The target was a bacterial anti-sigma factor antagonist.

Target sequence: MNLKINSEEKNNIGVIIVEGEIDMFTSPGLRNKLLPYFKEKIKGIIVDLSGVLFMDSSGIATLVEGLQWSKKNNKDFILTGLGKNVLNSLSLTKLDNVFNIKKDFDDAYKILCKR

Starting nanobody, numbered sequentially along the chain: EVQLVESGGGLVQPGGSLRLSCAASGFSISLYWMSWVRQAPGKGLEWIGRISQLGTTNYNPSLKSLVTISRDNSKNTLYLQMNSLRAEDTATYYCAKISGGYADSDYKFAGMDYWGQGTTVTVSS

The two are predicted to dock like this:
């Protein structure tokens, strides 16, 4: 149940890089990195999941909080670097069609730079 | 434009040590997984290992005791430390940028979208 998270703001974009497993014991850590951005005047948030091997329903619920924020504030919430296990978890709940998912940071950044 | 430039290769005696550098431009290495691979003369590519945005490393088990991958984000530079070099370590060494979610992939070369030109290491008496 190891989770490493880095959070950095670049050009009014919140960038969160996550590594490890996101479950009920580790998802609060991810939420703590997201919450400050919900209060800031930023263009959007990129959550890089390229190092995430597993994500359960608590992790999904935490990401849904970010999606809800983006819809409420007309901002972007973009997930990048999804591996097969994480994508499958989203597909089982049909959330893969709801989240804005891009391959990597560059693809997500291009979207946010156009705003 | 994305560029990767390897350096630090050369002639080294068996048992010696060498540190290779990979200078990146056009992107920040802090945002991507990075990898080292090598190719001995007349052979196919051999995966050495990779390093995550957060410093986690994975190595080829056959090379794990001989190599260390590190980086310096302030210099946008990736490093490969090699120790106890042998004649079979003679190769061209490449660094690569990895895009996408390949943490759970069995294919070690997955997502490598940009490569450098390589730096040559020769291990000989």
């Amino acid at each position: 149940m190891n989770l490493k998270i880095n959070s950095e703001e670049k050009n009014n974009i919140g960038v969160i890089i996550v590594e490890g497993e996101i479950d009920m014991f580790t998802s609060p850590g991810l939420r703590n990195k997201l919450l400050p951005y919900f209060k800031e005047k930023i263009k959007g948030i990129i959550v890089d999941l390229s190092g995430v091997l597993f994500m359960d329903s608590s992790g999904i619920a935490t990401l849904v909080e970010g999606l809800q924020w983006s819809k409420k504030n007309n901002k972007d919430f973009i997930l990048t670097g999804l591996g097969k296990n994480v994508l499958n978890s989203l597909s089982l709940t049909k959330l893969d069609n709801v989240f804005n998912i891009k391959k990597d940071f560059d693809d997500a950044y291009k979207i946010l730079c156009k705003r | 434009e994305v560029q990767l430039v390897e350096s630090g290769g050369g002639l080294v005696q068996p048992g010696g040590s060498l540190r290779l550098s990979c200078a990146a431009s056009g992107f920040s290495i802090s945002l991507y997984w990075m990898s080292w691979v090598r190719q001995a003369p007349g052979k196919g590519l051999e995966w050495i290992g990779r390093i995550s945005q957060l410093g986690t490393t994975n190595y080829n088990p056959s090379l794990k005791s001989l190599v260390t991958i590190s980086r310096d984000n302030s210099k946008n530079t990736l490093y490969l430390q090699m120790n106890s070099l042998r004649a079979e370590d003679t190769a061209t060494y490449y660094c690569a940028k990895i895009s996408g979610g390949y943490a759970d992939s069995d294919y070690k070369f997955a997502g490598m979208d940009y490569w450098g030109q390589g730096t040559t290491v020769t291990v000989s008496s």

Nothing here was measured: the structures and all effects on binding are computed predictions.

Engineered into the starting design, which served as the parent, the CDR2 change Q53L was predicted to loosen binding greatly. The glutamine had rested against target I17 while hydrogen-bonding to target D48 and S50. Leucine cannot make those bonds and would put a hydrocarbon beside a carboxylate, a plausible source of the penalty. The variant could not be placed reliably on the target, so its own contacts remained unknown.

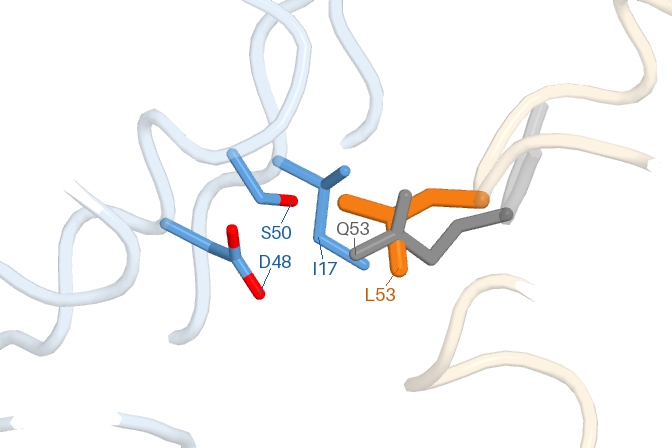
Q53L laid onto the parent's pose near target I17, D48 and S50, with the old side chain gray, the new one orange and target residues blue. These views use one predicted model apiece and draw its polar contacts as dashes; only those that persist from model to model count as bonds in the text.

The Y32N variant, changed in CDR1, was predicted to engage the target about as strongly as the parent did. The tyrosine had leaned on target D104 and hydrogen-bonded to both the side chain and backbone of target D106. Asparagine kept only the side-chain bond, while salt bridges appeared from binder K97 to target D106 and from binder D113 to target K103. These may have offset the missing ring and a lost packing contact between binder T56 and target E19. The change was not kept.

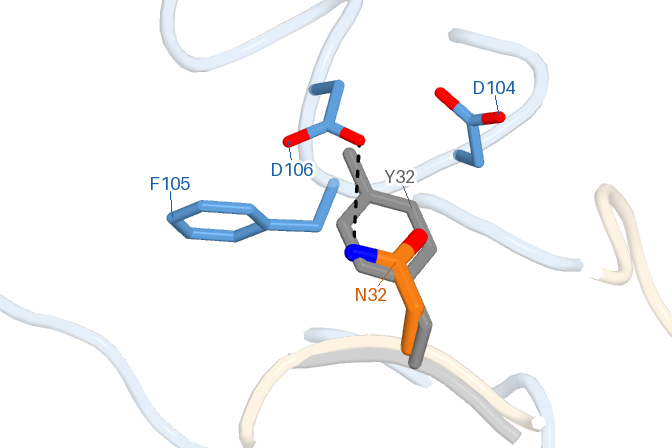
Y32N with target D104, F105 and D106.

For S52E, in CDR2, the computed verdict was strongly destabilizing for binding. The serine had hydrogen-bonded to target E19, and glutamate replaced that bond with a negative charge pressed against another. Binder Q53 and L54 picked up backbone hydrogen bonds to E19, but binder Y32 and W33 lost some of their contacts. Charge repulsion probably shifted the binder enough to disturb CDR1 as well.

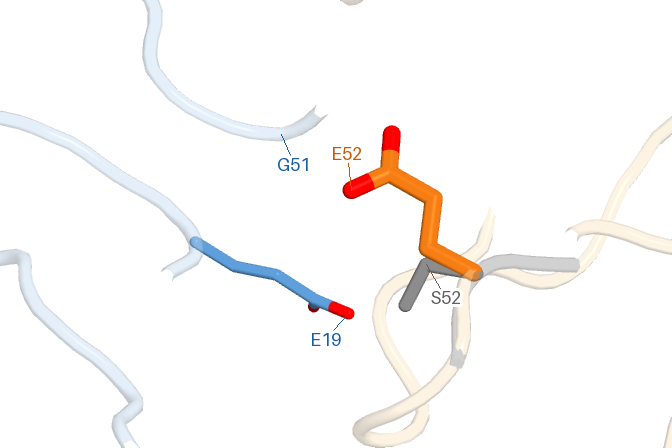
S52E beside target E19 and G51.

When W33Y was examined in CDR1, predicted binding was diminished. The tryptophan had lain over target S50 and G51 and hydrogen-bonded to S50. Tyrosine covered the same residues, but its hydroxyl did not reproduce the bond made by the indole nitrogen.

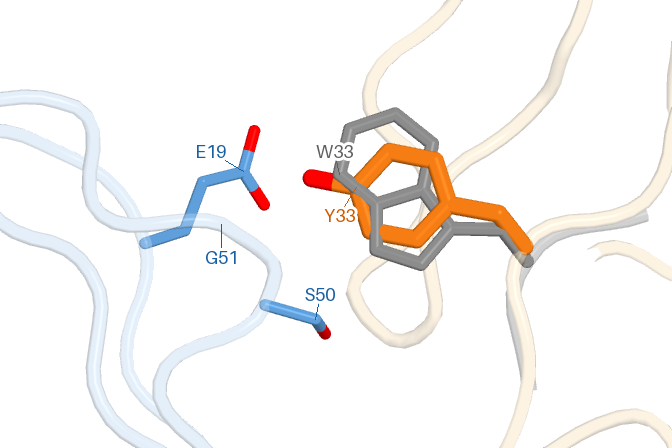
W33Y with target E19, S50 and G51.

Introduced at the same position, W33F roughly preserved modelled binding, and the parent stayed as it was. Phenylalanine also covered target S50 and G51 without the hydrogen bond, and binder T56 lost its packing against target E19. The missing bond alone therefore seemed insufficient to explain the tyrosine result. Tyrosine's hydroxyl may have been awkward to accommodate, though the two rings' own contacts did not distinguish them.

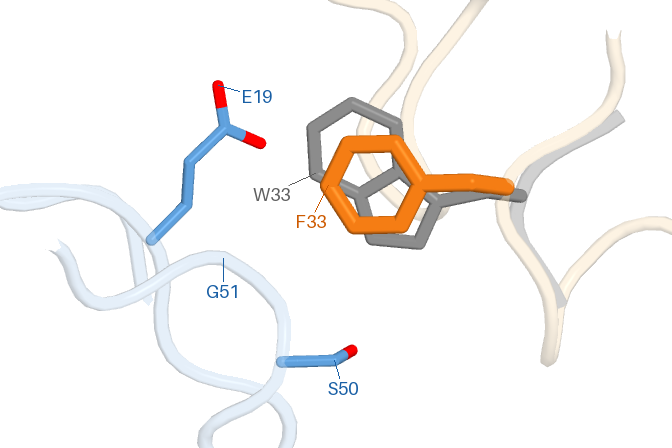
W33F with target E19, S50 and G51.

The variant combining Y32L in CDR1 with D104N in CDR3 was predicted to engage the target less strongly than the parent did. Leucine gave up the tyrosine's hydrogen bonds to target D106 and only grazed that region. Binder D104 had sat against target G83 and accepted hydrogen bonds from the backbone of target K84 and N85, whereas asparagine merely brushed target L53 and G83. Binder L54 also lost contact with target I5. With both loops losing polar contacts, the cost could not be assigned to either change.

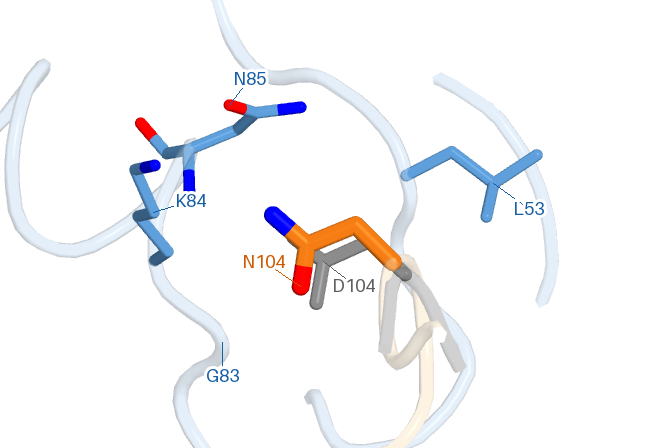
The binder's D104N change near target L53, G83, K84 and N85.

The CDR3 change Y102S came out essentially neutral for predicted binding and was not carried forward. The tyrosine had hardly reached target S50, and serine made only glancing contact there and along target G81 to G83. A salt bridge formed between binder K97 and target D106, while binder Y32 lost some contacts and binder Q53 lost its bond to S50. The large ring at position 102 appeared to be dispensable.

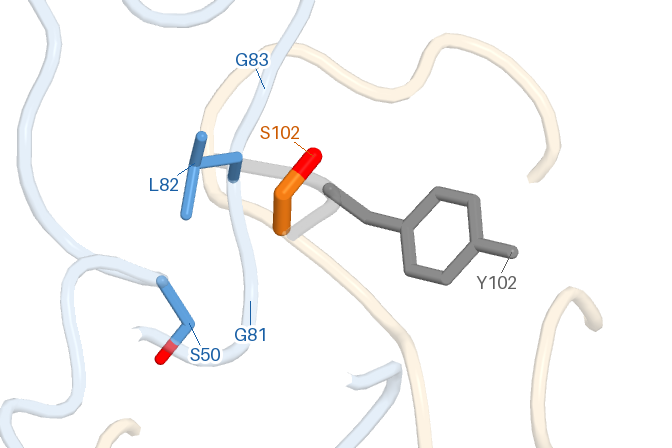
Y102S with target S50, G81, L82 and G83.

Q53L was then examined together with G100R in CDR3, and predicted binding was severely diminished. No trustworthy arrangement of the complex emerged. In the parent, G100 had lightly touched target S50, G81, K103 and D104, where an arginine might have had little room. Since Q53L had been very damaging alone, however, the result showed only that arginine did not rescue it.

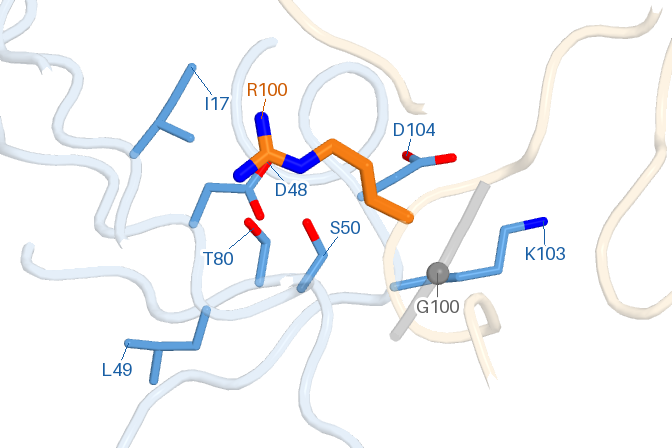
G100R laid onto the parent's pose, with target residues including D48, S50, K103 and D104.

Built into the parent together, W33L in CDR1 and A103N in CDR3 were predicted to loosen binding sharply. Leucine still touched target S50 but lost the hydrogen bond and the contact with target G51. The alanine had fitted against target G51 and L53, and asparagine retained only L53. Binder D104 also lost its bonds to the backbone of target K84 and N85. A glycine leaves a flat surface that a ring or methyl group can approach closely, so uncovering G51 may have mattered, although neither change was tested alone.

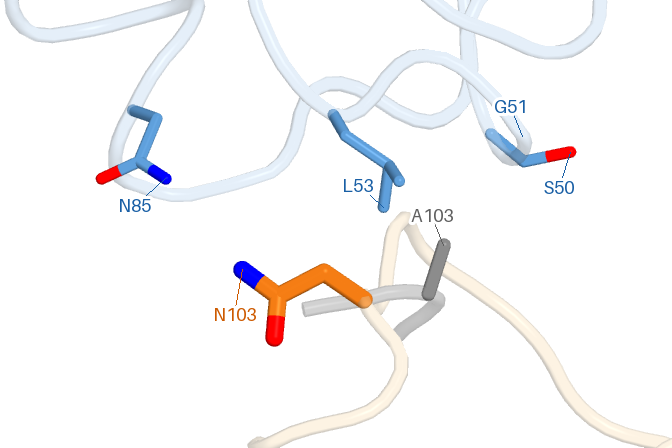
A103N with target S50, G51, L53 and N85.

The variant carrying S52H and Q53S in CDR2 was computed to engage the target far less strongly than the parent did. The original pair had hydrogen-bonded to target E19, D48 and S50. Histidine may have been too bulky for the serine's place, and serine too short to match the glutamine's reach. Without a dependable model of the complex, both explanations stayed tentative.

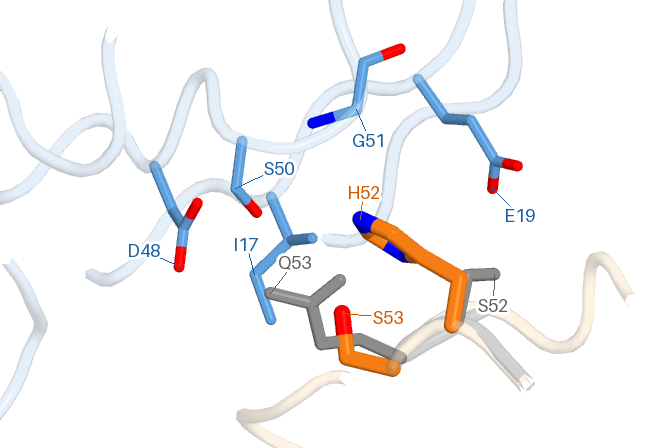
S52H and Q53S laid onto the parent's pose near target I17, E19, D48, S50 and G51.

For D104S in the binder's CDR3, the predicted verdict was about neutral, and aspartate was retained. Serine lost the contact with target G83 and the bonds to the backbone of target K84 and N85, and only skimmed target L53. A carboxylate is a natural partner for backbone amides in a helix's first turn, but here the bonds may have done little more than repay the cost of removing it from water.

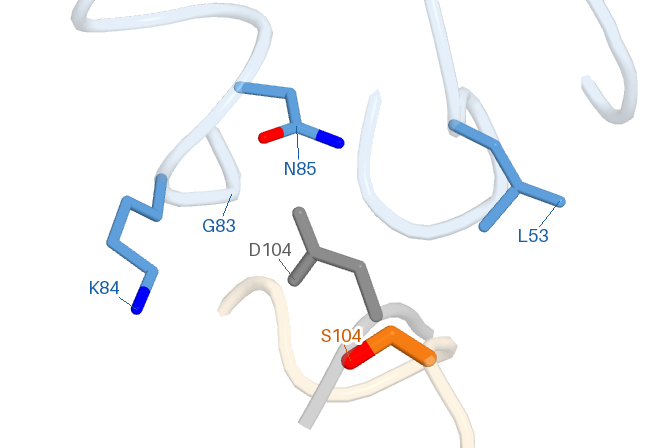
The binder's D104S change near target L53, G83, K84 and N85.

Y32K was examined next, in CDR1, and it diminished predicted binding. Lysine formed salt bridges with target D104 and D106 in place of the tyrosine's packing and hydrogen bonds. The charges matched, but a flexible lysine is costly to immobilize and desolvate. Together with the tolerated asparagine, this suggested that a neutral hydrogen-bonding partner for D106 suited the position better than a positive charge.

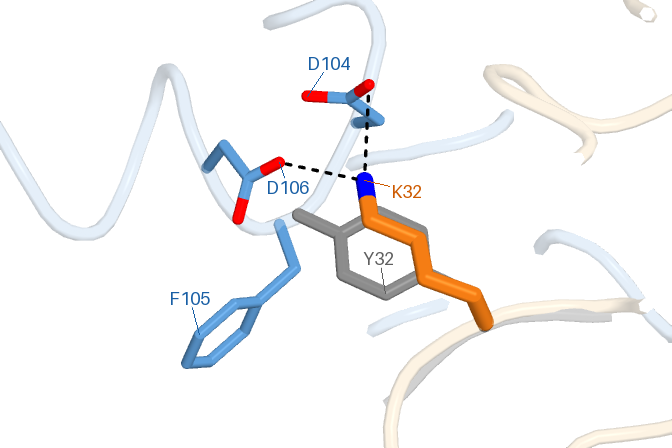
Y32K with target D104, F105 and D106.

Engineered into CDR3, Y102V was predicted to tighten binding, and this variant became the parent. Where tyrosine had scarcely met target S50, the valine's backbone now hydrogen-bonded to the backbone of S50. Serine had not produced this bond, so removing bulk was probably not the whole explanation. Valine's β-branched side chain favors an extended backbone and may have set the loop up for pairing.

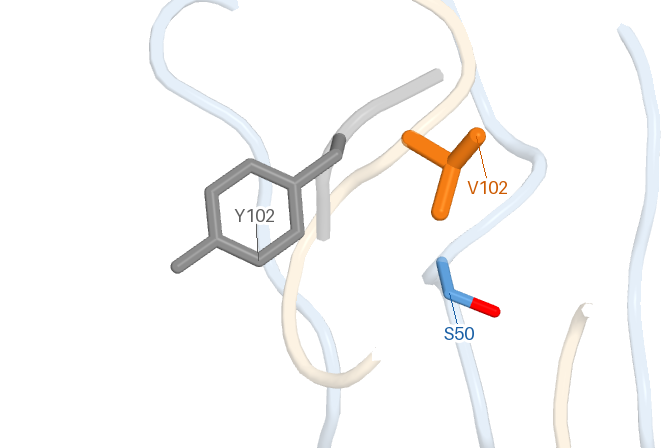
Y102V beside target S50.

The W33A variant of this new parent was predicted to engage the target far less strongly. The CDR1 tryptophan had bonded to target S50 and covered target G51, while alanine made no lasting contact. A backbone hydrogen bond between binder A103 and S50 disappeared too. Given the earlier tolerance of phenylalanine, a broad hydrophobic ring seemed to be what mattered, perhaps supporting CDR3 as well as covering the target.

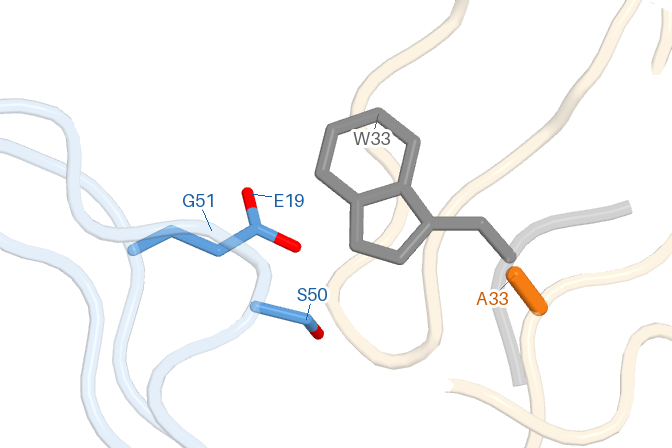
W33A with target E19, S50 and G51.

For I29F in CDR1 combined with G101P in CDR3, the computed verdict was stabilizing, and both changes passed into the parent. Position 29 had no persistent target contact before or after. Proline traded the glycine's backbone hydrogen bond with target G81 for packing along G81, L82 and G83. Binder Y32 gained contact with target F105, and binder D104 with target L53 and K84, although binder Q53 lost its bond to target S50. Proline may have stiffened CDR3 in a complementary shape, but phenylalanine could also have helped from within the binder, and their contributions were not separated.

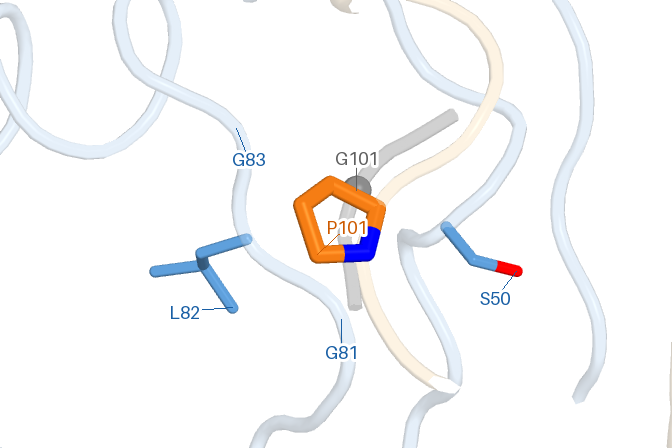
G101P with target S50, G81, L82 and G83.

When Y107D was examined in CDR3, predicted binding was enhanced, and the change was kept. Neither tyrosine nor aspartate made sustained contact with the target, so the contacts did not explain the gain. An effect on loop conformation or overall charge was possible.

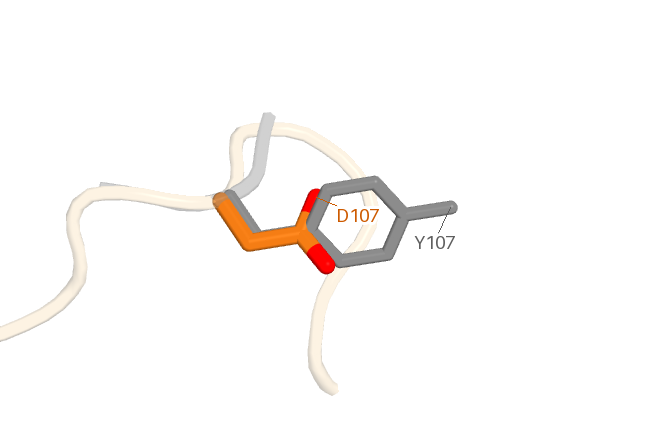
Y107D, with no target residue close enough to be drawn.

The best design overall carried I29F, G101P, Y102V and Y107D. It was predicted to bind far better than the starting nanobody, with a confidently modelled interface.

Final sequence: EVQLVESGGGLVQPGGSLRLSCAASGFSFSLYWMSWVRQAPGKGLEWIGRISQLGTTNYNPSLKSLVTISRDNSKNTLYLQMNSLRAEDTATYYCAKISGPVADSDDKFAGMDYWGQGTTVTVSS

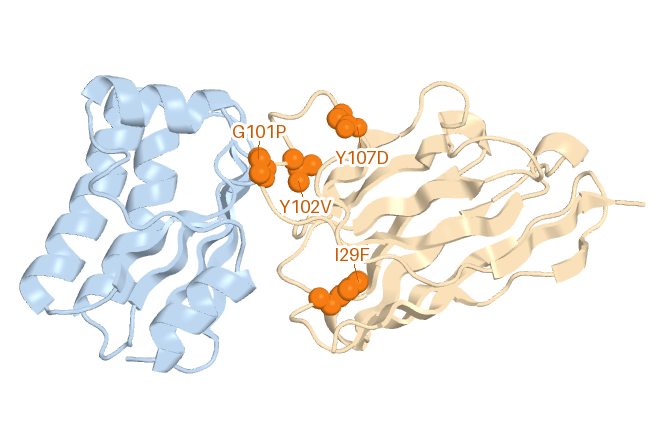
The whole final complex, with the target pale blue, the binder pale orange and side chains that differ from the start shown as orange spheres.

Against this target, the predictions favored neutral hydrogen-bonding side chains facing the acidic residues: binder S52 and T56 at target E19, binder Q53 at target D48, binder S99 at target D104, and tyrosine or asparagine at binder position 32 facing target D106. They favored tryptophan or phenylalanine at position 33, over target S50 and G51. Binder L31 against target F105 and binder L54 against target K4, I5, N6 and I17 supplied further packing, though neither was varied.

In CDR3, the predictions favored a close fit to the target's backbone, with valine at 102 pairing with target S50, alanine at 103 against target G51 and L53, and proline at 101, tested only alongside binder F29, lying along target G81 to G83. Binder position 104 accepted aspartate or serine, and 107 did better with aspartate than tyrosine. The predictions argued against an acid at binder position 52, leucine at 53, lysine at 32, and either tyrosine or the loss of the aromatic ring at 33.